Substitutions in a nanobody designed against bacterial asparaginase

Target, bacterial asparaginase: MINASNKTKLVVCLSGGTIVKGSLNIRKYNRLSDYLNSQEADHFLTIYDAAMTGSKDKVVIINRNHIVWATPEK

Starting nanobody, numbered sequentially along the chain: QVQLVESGGGLVQAGGSLRLSCAASGFTDEENYMWWYRQAPGKEREWVAAINNRGGNTWYADSVKGRFTISRDNAKNTVYLQMNSLKPEDTAVYYCNVQILRPSGIFERYWGQGTQVTVSA

All structures and effects described here come from a structural model and, however plausible, have not been verified by measurement.

What happens when the binder's CDR3 receives F107T?

Result: The design is predicted to bind far worse, so the starting sequence stays. The binder's F107 packs against the target's I19, K21, A51, M52 and T53, and its backbone hydrogen-bonds to the backbone of target M52 and G54. With threonine, no reliable complex emerges. A short, polar side chain probably cannot cover this largely nonpolar patch.

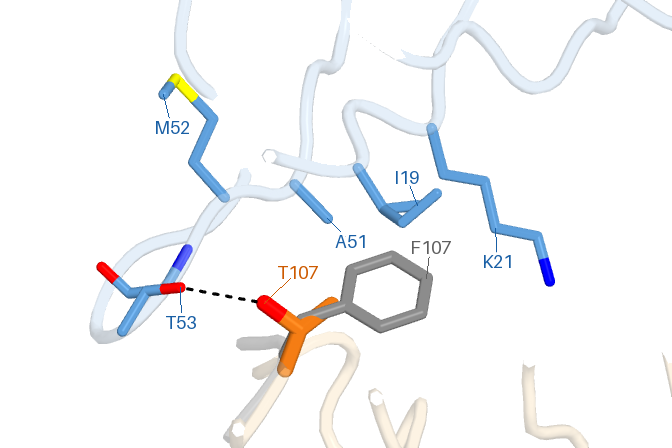
F107T beside target I19, K21, A51, M52 and T53, with the old side chain gray, the new one orange and target residues blue. These views use one predicted model apiece and draw its polar contacts as dashes; a bond that most other predictions lack is treated as absent in the text.

How does Y33R, in the binder's CDR1, compare with the start?

Result: It is expected to reduce affinity sharply and is dropped. The tyrosine ring lies against the target's V11 and W69, whereas the arginine design cannot be placed with confidence. A flexible, charged side chain is likely a poor partner for these hydrophobic residues.

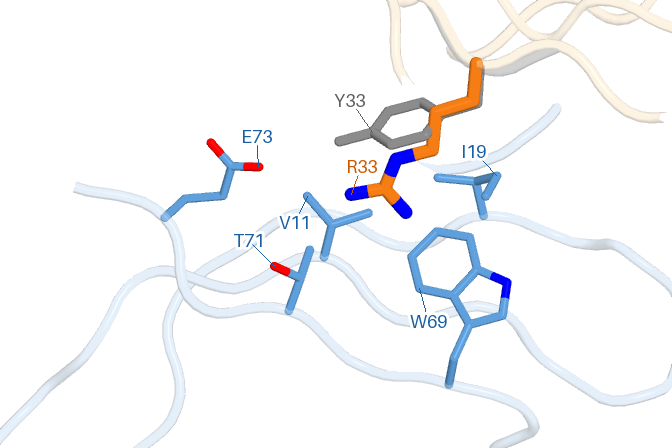
Y33R overlaid on the earlier pose, near target V11, I19, W69, T71 and E73.

What does L101W do in the binder's CDR3?

Result: This design scores far below the start and is discarded. The leucine only grazes the target's K21 and A51, so lost contacts hardly explain the outcome. Tryptophan leaves the binding pose uncertain, perhaps because its bulk crowds the interface or reshapes the loop.

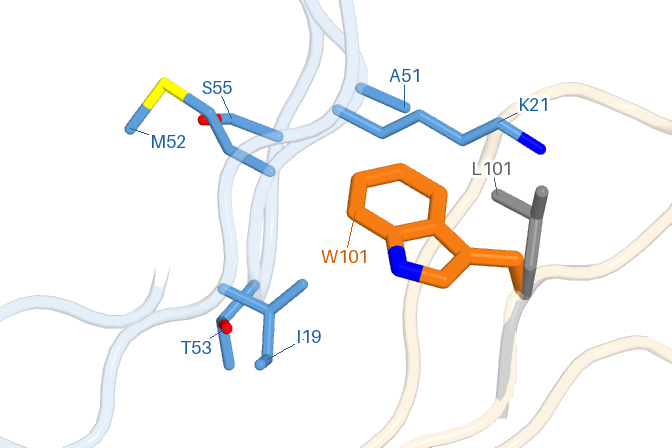
L101W overlaid on the earlier pose, near target I19, K21, A51, M52, T53 and S55.

How does the binder fare with G105D, F107M and R109K, all in CDR3?

Result: Together they are predicted to weaken binding greatly, and none is kept. In the start, G105 skims the target's A51, M52, S55 and K56, while R109 rests on target T53 and hydrogen-bonds to the backbone of target G17. Methionine lacks the flat ring of F107, and lysine keeps arginine's charge with less reach. The new pose is unresolved, and no single substitution can be blamed.

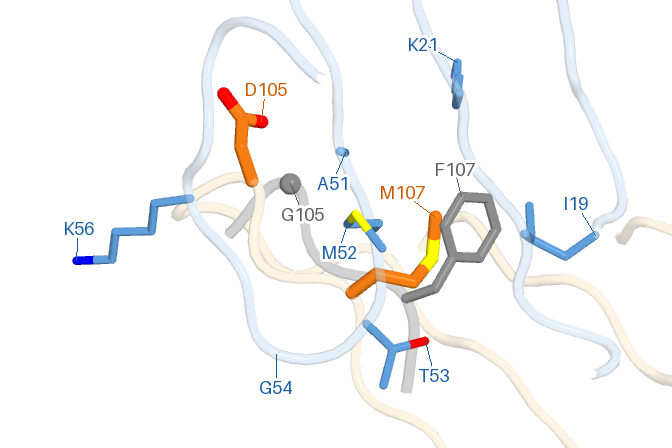
F107M and G105D with target I19, K21, A51, M52, T53, G54 and K56.

What follows from E31G and Y33L in the binder's CDR1, combined with R109K?

Result: The design again scores far below the start and is set aside. The binder's E31 forms a salt bridge with target K21, though it also lies near the like-charged target E73. Glycine cannot make that bridge, and leucine removes the ring facing target V11 and W69. With no dependable pose, any of the substitutions could be responsible.

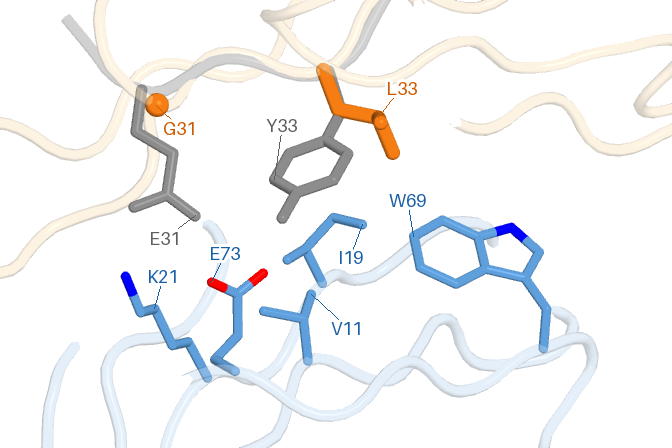
Y33L and E31G overlaid on the earlier pose, near target V11, I19, K21, W69 and E73.

What is the effect of I106T in the binder's CDR3?

Result: It is expected to reduce affinity and is not adopted. The isoleucine lies along the target's G54, S55 and K56, and with threonine the model cannot settle on a pose. Both side chains branch near the backbone, so threonine's smaller size or polar hydroxyl may be the cause.

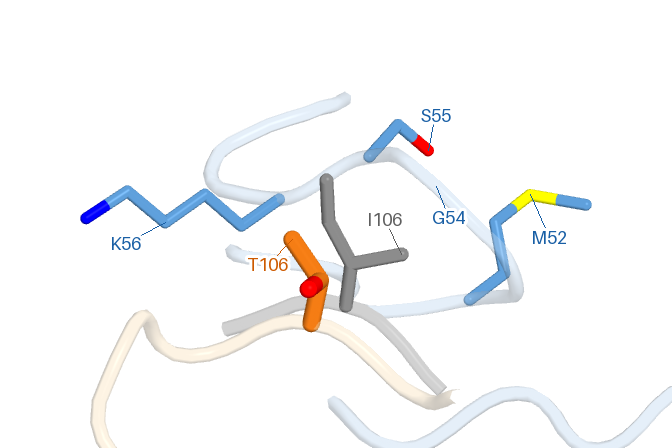
I106T with target M52, G54, S55 and K56.

How does the binder respond to F107A?

Result: It is predicted to bind much worse than the start, which remains in place. Alanine offers only a methyl group where the ring covers target I19, A51 and M52, and no convincing complex forms in the model. Since nonpolar alanine fares poorly just as threonine does, the loss of bulk is the likelier common cause.

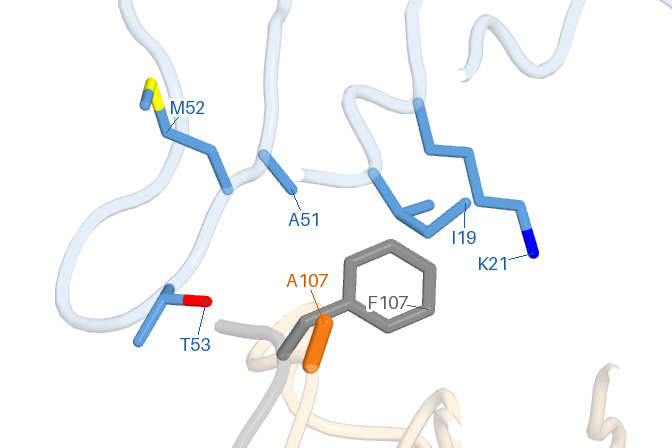
F107A with target I19, K21, A51, M52 and T53.

What happens with Y33F in the binder's CDR1, plus S104N and I106K in CDR3?

Result: The design scores below the start and is not carried forward. Phenylalanine preserves the ring facing target V11 and W69. The binder's S104 hydrogen-bonds to target K56 through its backbone, which asparagine could also do, while lysine at 106 brings a positive charge near that same target lysine. Repulsion is plausible, but the pose is uncertain and the effects cannot be separated.

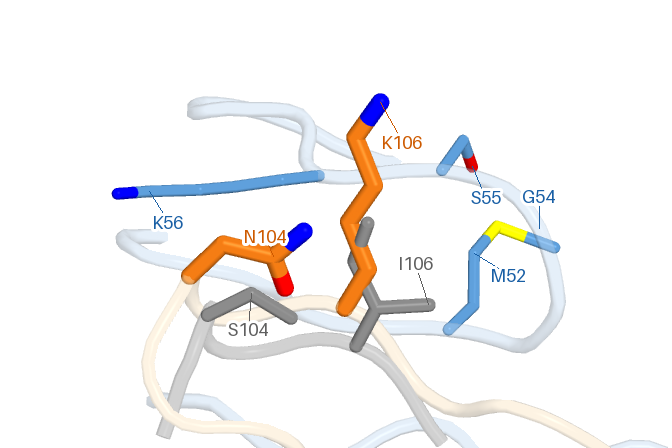
I106K and S104N with target M52, G54, S55 and K56.

What does G105L do in the binder's CDR3?

Result: It is predicted to strengthen binding, giving a new best design so far. Like glycine, leucine only brushes the target's A51, M52, S55 and K56, so its contacts do not explain the gain. Replacing flexible glycine may steady the loop that presents I106 and F107.

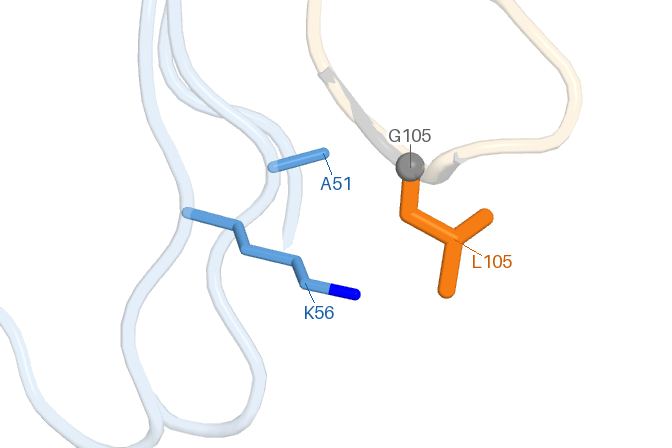
G105L with target A51 and K56.

How do I106V, F107H and R109I affect the binder that carries L105?

Result: They are expected to reduce affinity greatly, and all are dropped. Valine trims the side chain along target G54 to K56, histidine puts a smaller, more polar ring by target I19 and M52, and isoleucine replaces the arginine resting on target T53. No trustworthy pose results. The earlier substitutions at 107 make histidine a suspect, without isolating it.

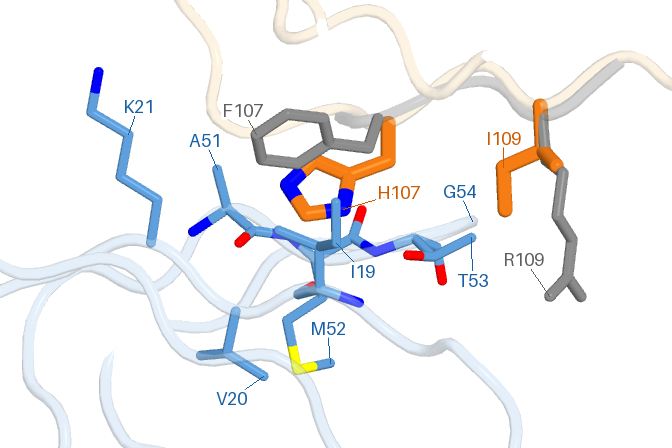
F107H and R109I overlaid on the earlier pose, near target I19, V20, K21 and A51 to G54.

What comes of W59K in the binder's CDR2, with Q99H and L105Q in CDR3?

Result: Predicted binding is about the same, so the G105L design stays. Lysine keeps tryptophan's contact with target W69 but loses target T71, which gains a hydrogen bond from the binder's N57. Histidine retains glutamine's packing on target I19 and hydrogen bond to target T53, and adds packing on T53, but gives up the bond to the target's G17 backbone. Position 105 still makes only light contact, and the binder's Y33 stops packing on W69. Gains and losses may cancel.

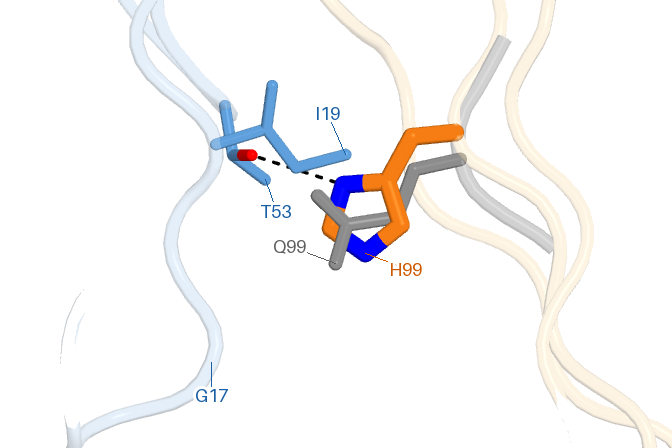
Q99H with target G17, I19 and T53.

What does Y33F do as the only substitution in the best design so far?

Result: It is predicted to weaken binding and is not kept here. In this design, the binder's Y33 packs on target V11, I19 and W69 and hydrogen-bonds to target E73. Phenylalanine lacks the hydroxyl for that bond, which may matter in this setting, although its own pose is too uncertain to tell.

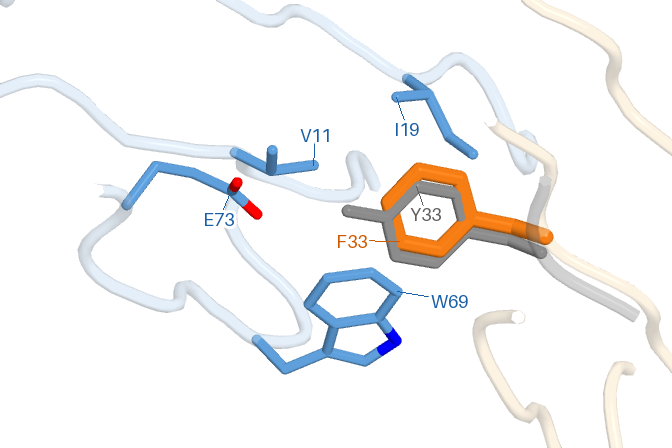
Y33F with target V11, I19, W69 and E73.

How does the binder's CDR3 respond to Q99Y, I106N and F107V?

Result: The design scores far below the best design so far and is discarded. Bulky tyrosine replaces the glutamine that hydrogen-bonds to target G17 and T53, asparagine makes 106 polar, and valine shrinks the side chain covering target I19 and M52. Each could plausibly contribute, and the model finds no secure pose.

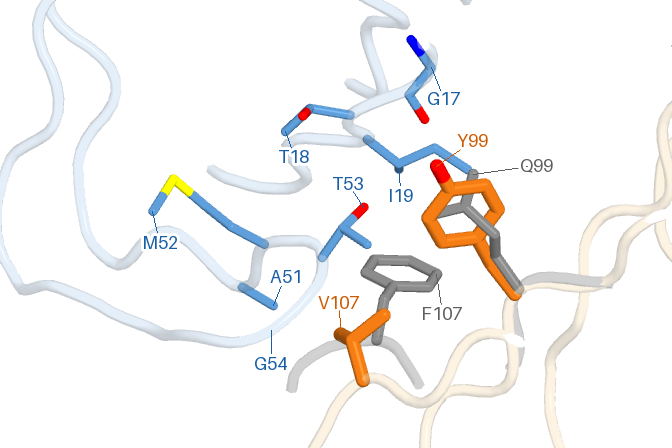
F107V and Q99Y overlaid on the earlier pose, near target G17 to I19 and A51 to G54.

What is the effect of I106V alone on the binder?

Result: Predicted affinity is essentially unchanged, and isoleucine is retained. Valine packs along the same target residues, G54, S55 and K56. It is about the size of threonine, which suggests that polarity rather than size is the trouble with I106T.

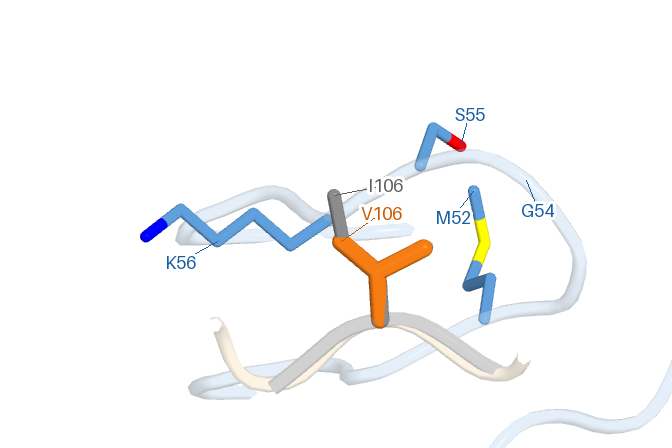
I106V with target M52, G54, S55 and K56.

How does the binder fare with Y33L alone?

Result: It is predicted to bind far worse and is dropped. Leucine has neither the ring that meets target V11, I19 and W69 nor the hydroxyl that reaches target E73, and its pose cannot be established. With phenylalanine costing less than leucine or arginine, aromatic shape seems to matter beyond hydrophobicity.

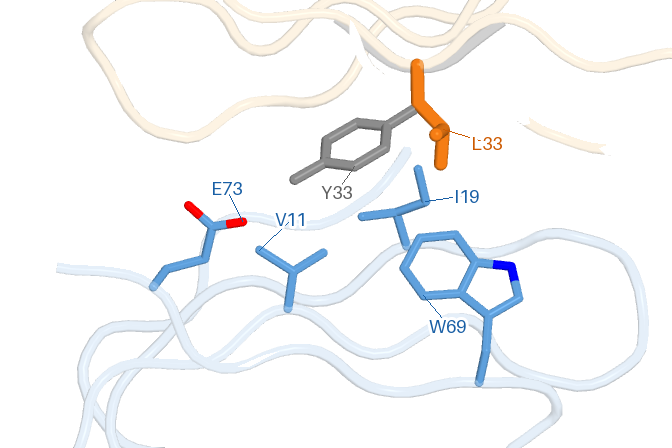
Y33L overlaid on the earlier pose, near target V11, I19, W69 and E73.

What does A50T do in the binder's CDR2?

Result: It is expected to enhance affinity greatly, and joins L105 in the best design so far. Alanine scarcely reaches the target's W69, whereas threonine packs against it. The slightly larger, branched side chain probably fills spare room beside the tryptophan ring.

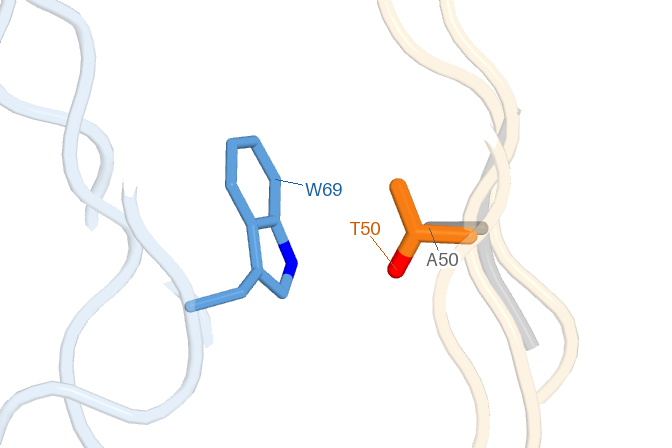
A50T with target W69.

What happens when that binder receives Y33F and W35F in CDR1, with L105E in CDR3?

Result: The design scores above the best design so far, and all three substitutions are kept. F33 preserves packing on target V11, I19 and W69 but loses the hydrogen bond to target E73. F35 keeps tryptophan's contacts with target C13 and I19 and adds W69. E105, like leucine, only skirts target A51, M52, S55 and K56, with no salt bridge seen. The rings may fit better beside T50, but no substitution can be credited alone. Given its earlier cost, Y33F appears to depend on its neighbours or to be offset by the other changes.

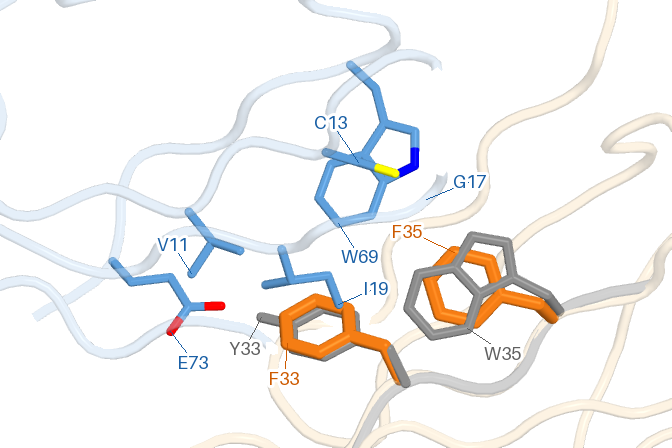
Y33F and W35F with target V11, C13, G17, I19, W69 and E73.

The best design overall carries Y33F, W35F, A50T and G105E. It has a confidently modelled interface and is predicted to bind far better than the start.

Its sequence is: QVQLVESGGGLVQAGGSLRLSCAASGFTDEENFMFWYRQAPGKEREWVATINNRGGNTWYADSVKGRFTISRDNAKNTVYLQMNSLKPEDTAVYYCNVQILRPSEIFERYWGQGTQVTVSA

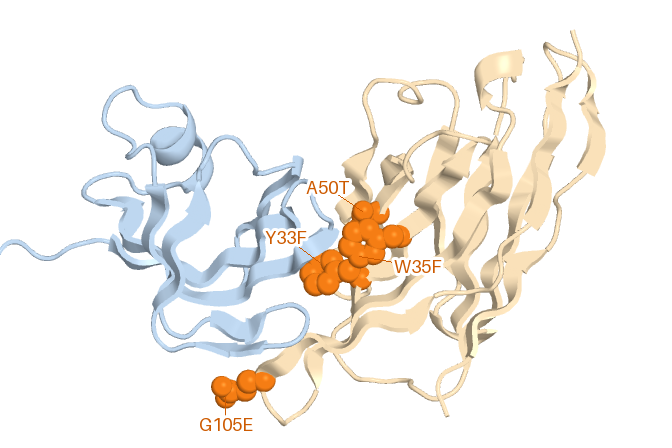
The whole final complex, with the target pale blue, the binder pale orange and side chains that differ from the start as orange spheres.

The predictions favor close, largely aromatic packing around the target's W69 and neighbouring V11, C13 and I19. The binder supplies it through rings at 33 and 35, with W47, W59 and a compact threonine at 50. They also favor phenylalanine at binder position 107, over target I19, A51 and M52, and a branched, nonpolar isoleucine or valine at 106. Position 105 accepts varied side chains in favorably scored designs and seems to do better without glycine.

The favored design also keeps polar contacts: binder E31 with target K21, binder Q99 and R109 with target G17, and the backbone of binder S104 with target K56. None of these binder residues is varied alone, so their individual worth is uncertain. The predictions argue against smaller side chains at 107, non-aromatic ones at 33, polar ones at 106 and tryptophan at 101.